Substitutions in a minibinder for integration host factor subunit alpha

The target is integration host factor subunit alpha: MTLTKVELADNLIEKLHLNKRDAKELVENFFEEIRVALETGEDVKLSGFGNFELRDKSSRPGRNPKTGESVPVSARRVVAFKPGQKLRARVEKTKPKS

Starting binder: SRAEADREIKRLFAAMARAAERYMEGLMRIVEKKLKRESDAARAKGGDDDDVERIRARLYKGALEVLEDFSKMMVRMAQEEIDKIEAAHSQ

The two are predicted to dock like this:
Amino acid sequence: MTLTKVELADNLIEKLHLNKRDAKELVENFFEEIRVALETGEDVKLSGFGNFELRDKSSRPGRNPKTGESVPVSARRVVAFKPGQKLRARVEKTKPKS
Amino acid sequence: SRAEADREIKRLFAAMARAAERYMEGLMRIVEKKLKRESDAARAKGGDDDDVERIRARLYKGALEVLEDFSKMMVRMAQEEIDKIEAAHSQ
């Protein structure tokens, strides 16, 4: 989390050539929106950008390749992101026009 | 408890998804302003529709790359926070 603001800002500067002030402002507004939403305790709603989901680990047991022993797979929930229709629609609009 | 952790995770997901949507919308507004500025400048120098389309393609490609990398960073951020939330409610 501590480096995430820098990484987001650097990506904006590198890929879109935003100046540092605009990049920093966009990133800071993103984090401020999260802080405000958590303070208000709003209910979950679907976003047009997408949804985050928790998924269980792989259903397959792992094997130690050196010993062949069955290795327990950790019971950890993993985050995945599913793009929403608004994001998909914007991707379709980026196709070049003839 | 597990129920407390799940409630915090649900709130985190909602907050992040809403913020991400607004980030995407803000980014696209900046991209559209850049497109207009660069297109106007190109036409002032005698550019044609092909020149403007090259500018559009470059800017939109960059925006897609930014949004793709942003999604990956969002997943990493969410995973880190969930690990903390689950640890805090695991006793």

All structures and outcomes here are computed predictions, untested by experiment.

1. Problem: How does L27V + E53R + V66K compare with the starting binder? Solution: It is a poorer predicted binder. Originally, binder L27 meets target L16 and L26, V66 meets target N11, K15 and L16, and binder E53 hardly reaches the target. The variant cannot be placed reliably, but valine may shorten a hydrophobic contact, and lysine may repel target K15. The start remains the current lead.

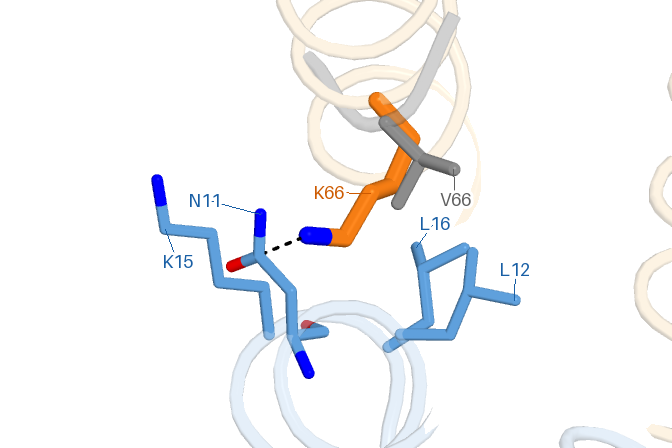
V66K beside target N11, L12, K15 and L16, with the old side chain gray, the new one orange and target residues blue. Only one of the repeated predictions is pictured each time, with dashes for its possible hydrogen bonds; the discussion ignores those that don't recur across predictions.

2. Problem: What does F70Y + E81R + E86K do? Solution: Computed binding goes down sharply, leaving no dependable model. Tyrosine may bury a hydroxyl among target L8, F30 and F49, while E86K reverses a charge that pairs with target R77. Binder E81 only grazes target M1. None is kept.

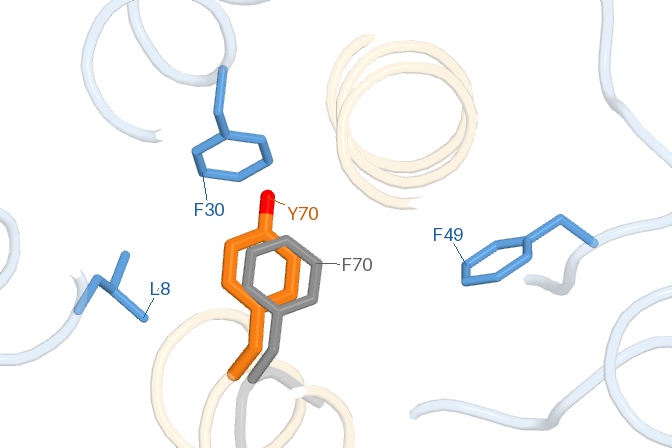
F70Y with target L8, F30 and F49.

3. Problem: How does A19H + E21V fare? Solution: It is a large predicted loss and is dropped. The new arrangement is uncertain. Histidine may crowd target F30 and I34, where alanine fits, and valine cannot reproduce glutamate's hydrogen bond to target S47 or salt bridge with target K86.

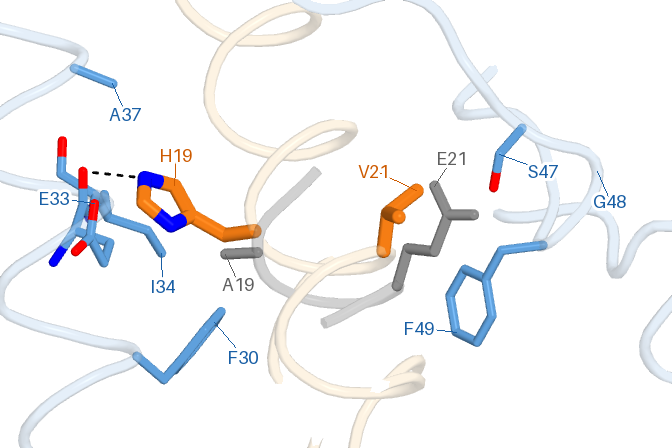
A19H + E21V with target F30, I34 and S47.

4. Problem: What follows from A14S + F70L? Solution: Predicted binding is stronger, and this becomes the current lead. Serine stays against target V44, and leucine retains target L8, F30 and F49. Binder L67 and S71 now also reach target F49, suggesting that leucine lets the second helix settle closer, although either substitution could be responsible.

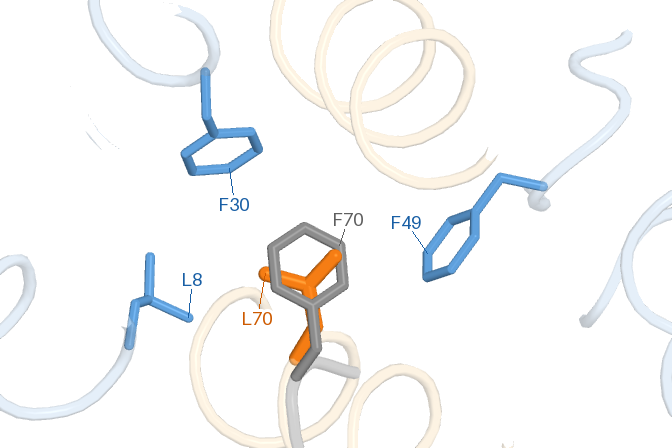
F70L with target L8, F30 and F49.

5. Problem: Where does A17R + E65F rank? Solution: It is computed to be unfavorable and is discarded. Arginine reaches target F52, but alanine's backbone hydrogen bond to target S47 disappears. Phenylalanine still touches target K15 without glutamate's salt bridge, and binder E21 loses its bridge to target K86. The added packing apparently cannot replace these polar links.

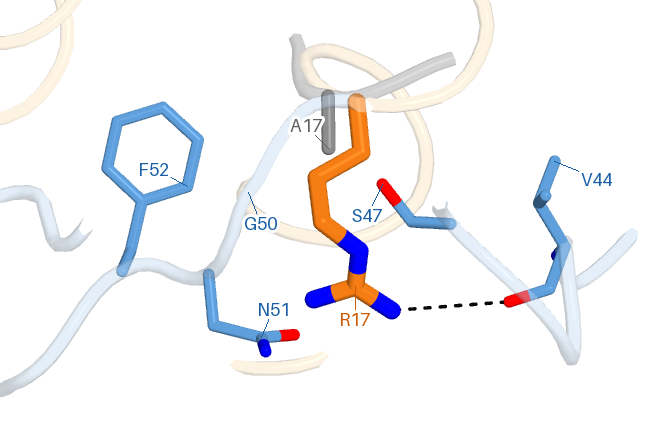
A17R near target V44, S47 and F52.

6. Problem: What is the effect of M16I + A20E + Y60F? Solution: Predicted binding is about the same, so the current lead stays. Isoleucine keeps target F52, glutamate extends from target F49 to F30 and F52, and phenylalanine shifts along the target around T94. Burying a charge among aromatic rings may offset the extra contact.

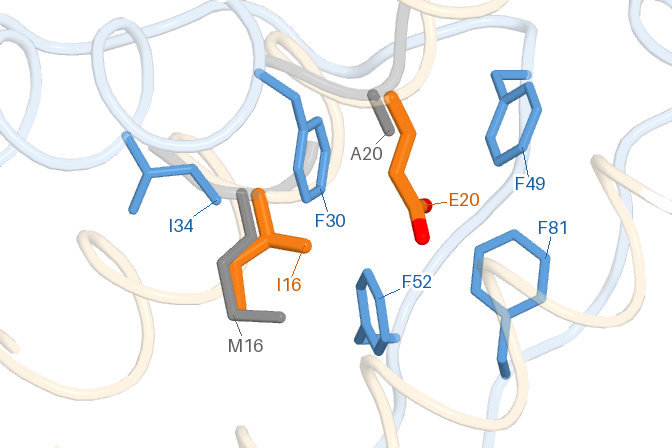
A20E + M16I with target F30, F49 and F52.

7. Problem: How does Q79I + I82V compare? Solution: Computed binding goes down, and the pair is set aside. Valine preserves the contact with target L54. Isoleucine at 79 still meets target V79 but cannot make glutamine's hydrogen bonds to the backbone of target R77 and V79, the likelier cost.

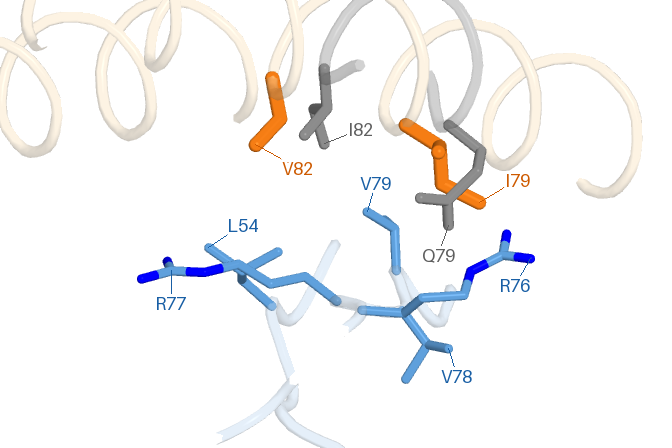
Q79I + I82V with target L54, R77 and V79.

8. Problem: What happens with R18Q + M73L? Solution: Computed binding holds roughly level, and neither is adopted. Glutamine replaces the salt bridge to target E42 with a hydrogen bond and leaves target V44. Leucine, hydrophobic like methionine, covers the same target E7 and L8.

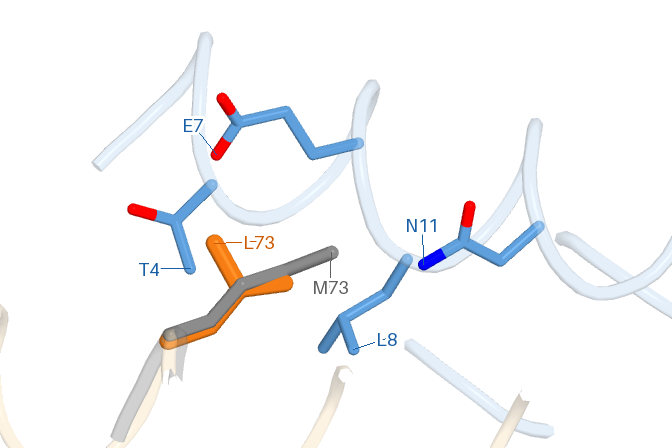
M73L beside target E7 and L8.

9. Problem: How does A20G + D69F fare? Solution: It is a much better predicted binder and becomes the current lead. Aspartate's polar bonds to target N11 and K15 give way to a ring lying against target E7, L8 and N11. Glycine only brushes target F30 and F49. Covering the nonpolar side chain of target L8 plausibly helps, but the two effects are not separated.

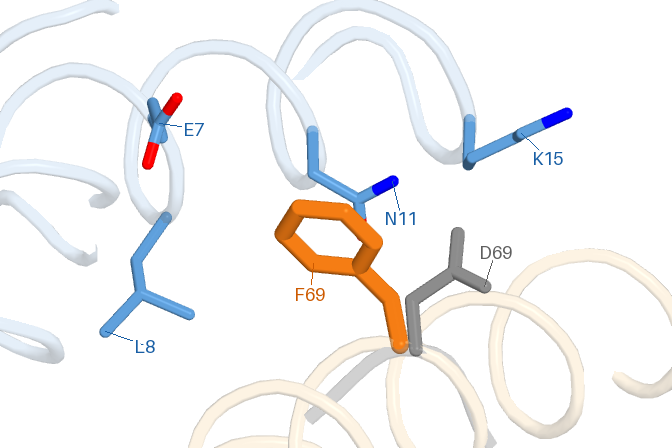
D69F with target E7, L8, N11 and K15.

10. Problem: What does L70W + E86D do? Solution: Predicted binding is weaker, so the current lead stands. Aspartate keeps the salt bridge with target R77, and tryptophan adds target F52 and F81 to leucine's contacts. However, binder S14 and A17 lose hydrogen bonds to target V44 and S47, suggesting that the bulky ring displaces the first helix.

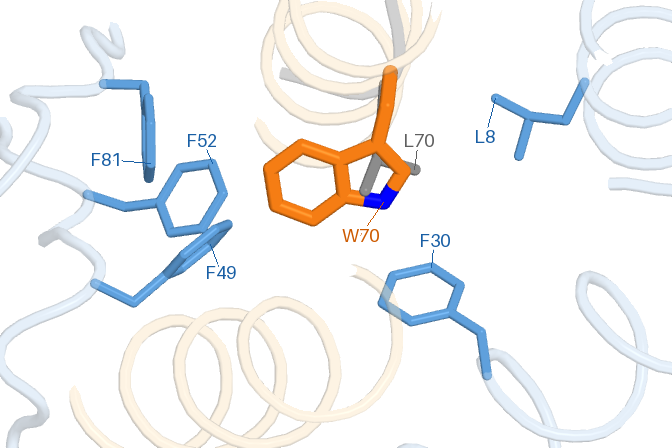
L70W among target L8, F30, F49, F52 and F81.

11. Problem: Where does Y23F + A63Y + V75W rank? Solution: It is computed to be about neutral and is not retained. Binder F23 adds target L8 and L12, Y63 hydrogen-bonds to target R90, and W75 trades target F52 for a bond to the backbone of target V79. Contacts lost with target L18 and E7 may cancel these additions.

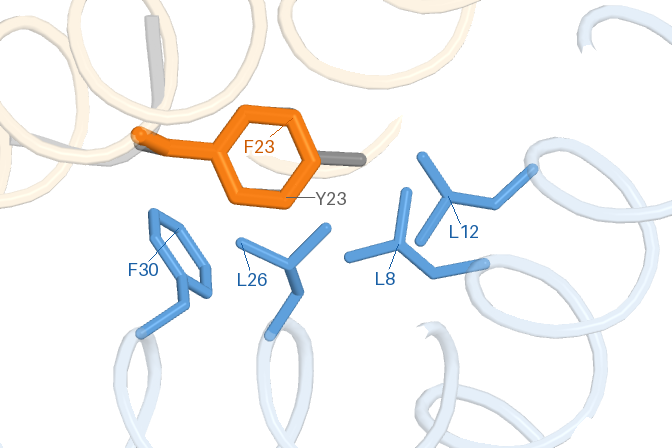
Y23F with target L8, L12, L26 and F30.

12. Problem: What follows from F13V + E21D + Y23F? Solution: Predicted binding barely moves, leaving the current lead in place. Valine keeps target F52 but gives up target E53, L54 and V79. Aspartate exchanges the salt bridge with target K86 for a hydrogen bond to the backbone of target F49, and phenylalanine again adds target L8 and L12. These changes may balance.

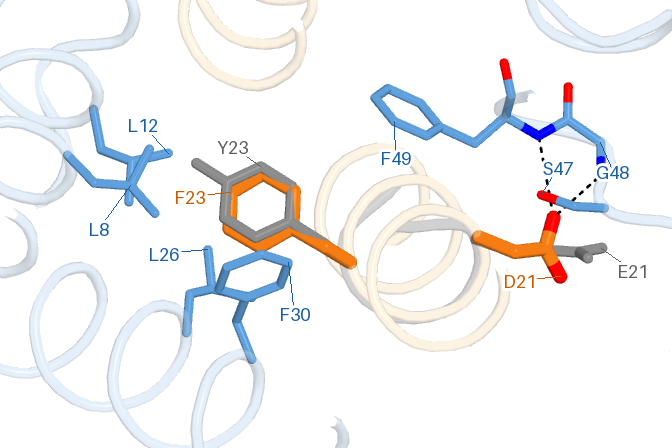
E21D + Y23F with target L8, L12, G48 and F49.

13. Problem: How does L70M + M77V + Q79I compare? Solution: It is a predicted loss and is dropped. Methionine lacks leucine's contact with target F49, while valine keeps target F31. Isoleucine again removes the hydrogen bonds to the backbone of target R77 and V79, which supports, without proving, a role for binder Q79.

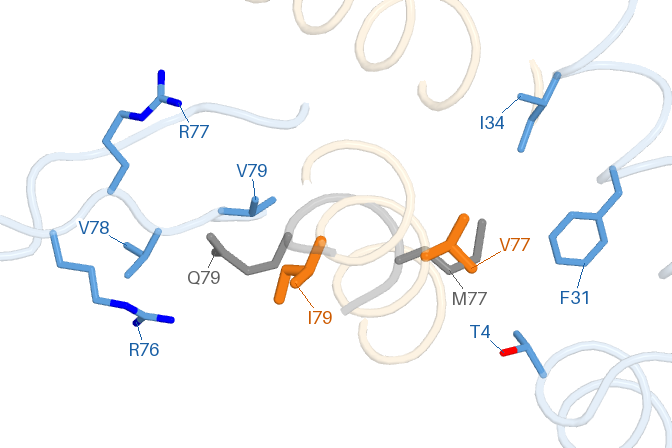
Q79I + M77V with target F31, R77 and V79.

14. Problem: What happens with A17L + L27E + M74Q? Solution: Predicted binding is far weaker, with no trustworthy placement, and none is kept. Binder L27 lies against target L16 and L26, and M74 against target F30, F49 and F52, so polar replacements probably suit both poorly. Leucine at 17 may also crowd the target loop around S47.

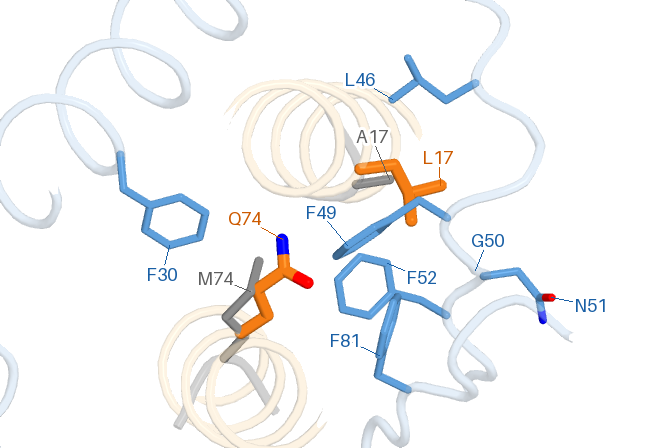
A17L + M74Q with target F30, L46, F49 and F52.

15. Problem: What is the effect of E21Q + Y60K? Solution: Computed binding is essentially unchanged, and the current lead stays. Glutamine loses the salt bridge with target K86 but bonds to the backbone of target F49 as well as G48. Position 60 moves from target K93 to V91 and T94, with a possibly compensating salt bridge to target E92.

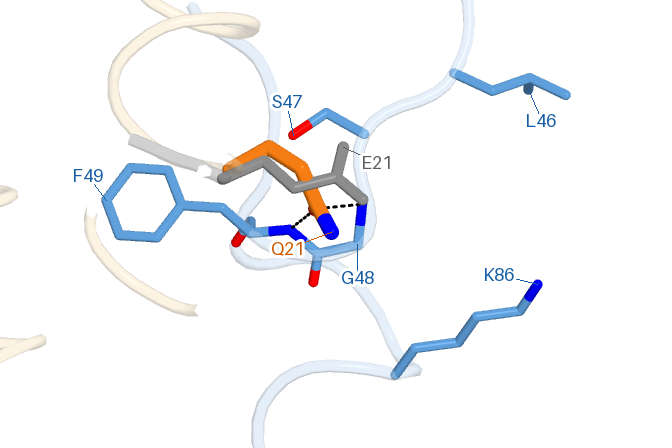
E21Q near target G48, F49 and K86.

16. Problem: How does E21D + L64G + I82V fare? Solution: Computed binding goes up, making this the current lead. Aspartate bonds to the backbone of target G48 and F49, forgoing target K86. Glycine largely withdraws from target V91, while valine sits closer to target L54 and V79. E21D and I82V each appear earlier without a predicted gain, so the contacts do not settle the cause.

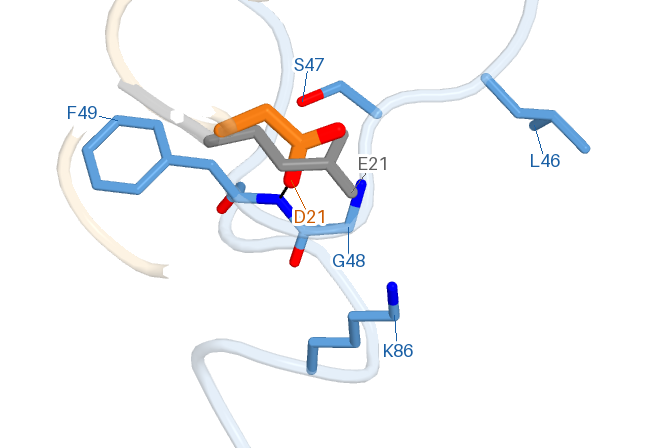
E21D near target G48, F49 and K86.

The best design overall is variant 16, a far better predicted binder than the start, carrying A14S + A20G + E21D + L64G + D69F + F70L + I82V: SRAEADREIKRLFSAMARAGDRYMEGLMRIVEKKLKRESDAARAKGGDDDDVERIRARLYKGAGEVLEFLSKMMVRMAQEEVDKIEAAHSQ

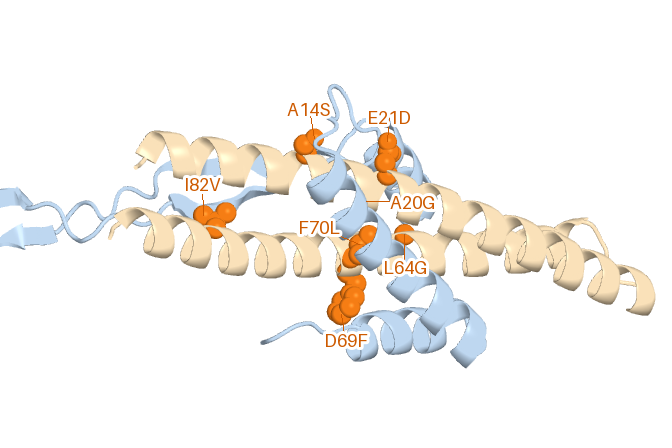
The final complex, with the target pale blue, the binder pale orange and side chains that differ from the start as orange spheres.

The predictions favor a hydrophobic binder face edged with polar bonds, although every preference is inferred from combined substitutions. Binder L70 and M74 cover target F30 and F49, with leucine preferred at 70. Binder L27 and V66 meet target L16, and an aromatic ring at 69 covers target L8, accompanied by glycine at 20. Around this core, the models favor a small residue at binder 17, serine at 14, a hydrogen-bonding side chain at 21 and glutamine at 79, the last three bonding to the target backbone. An acid at binder 86 complements target R77. The predictions argue against polar side chains at binder 27 or 74, lysine at 66 or 86, tyrosine or tryptophan at 70, bulk at 17 or 19, and nonpolar replacements at 21 or 79.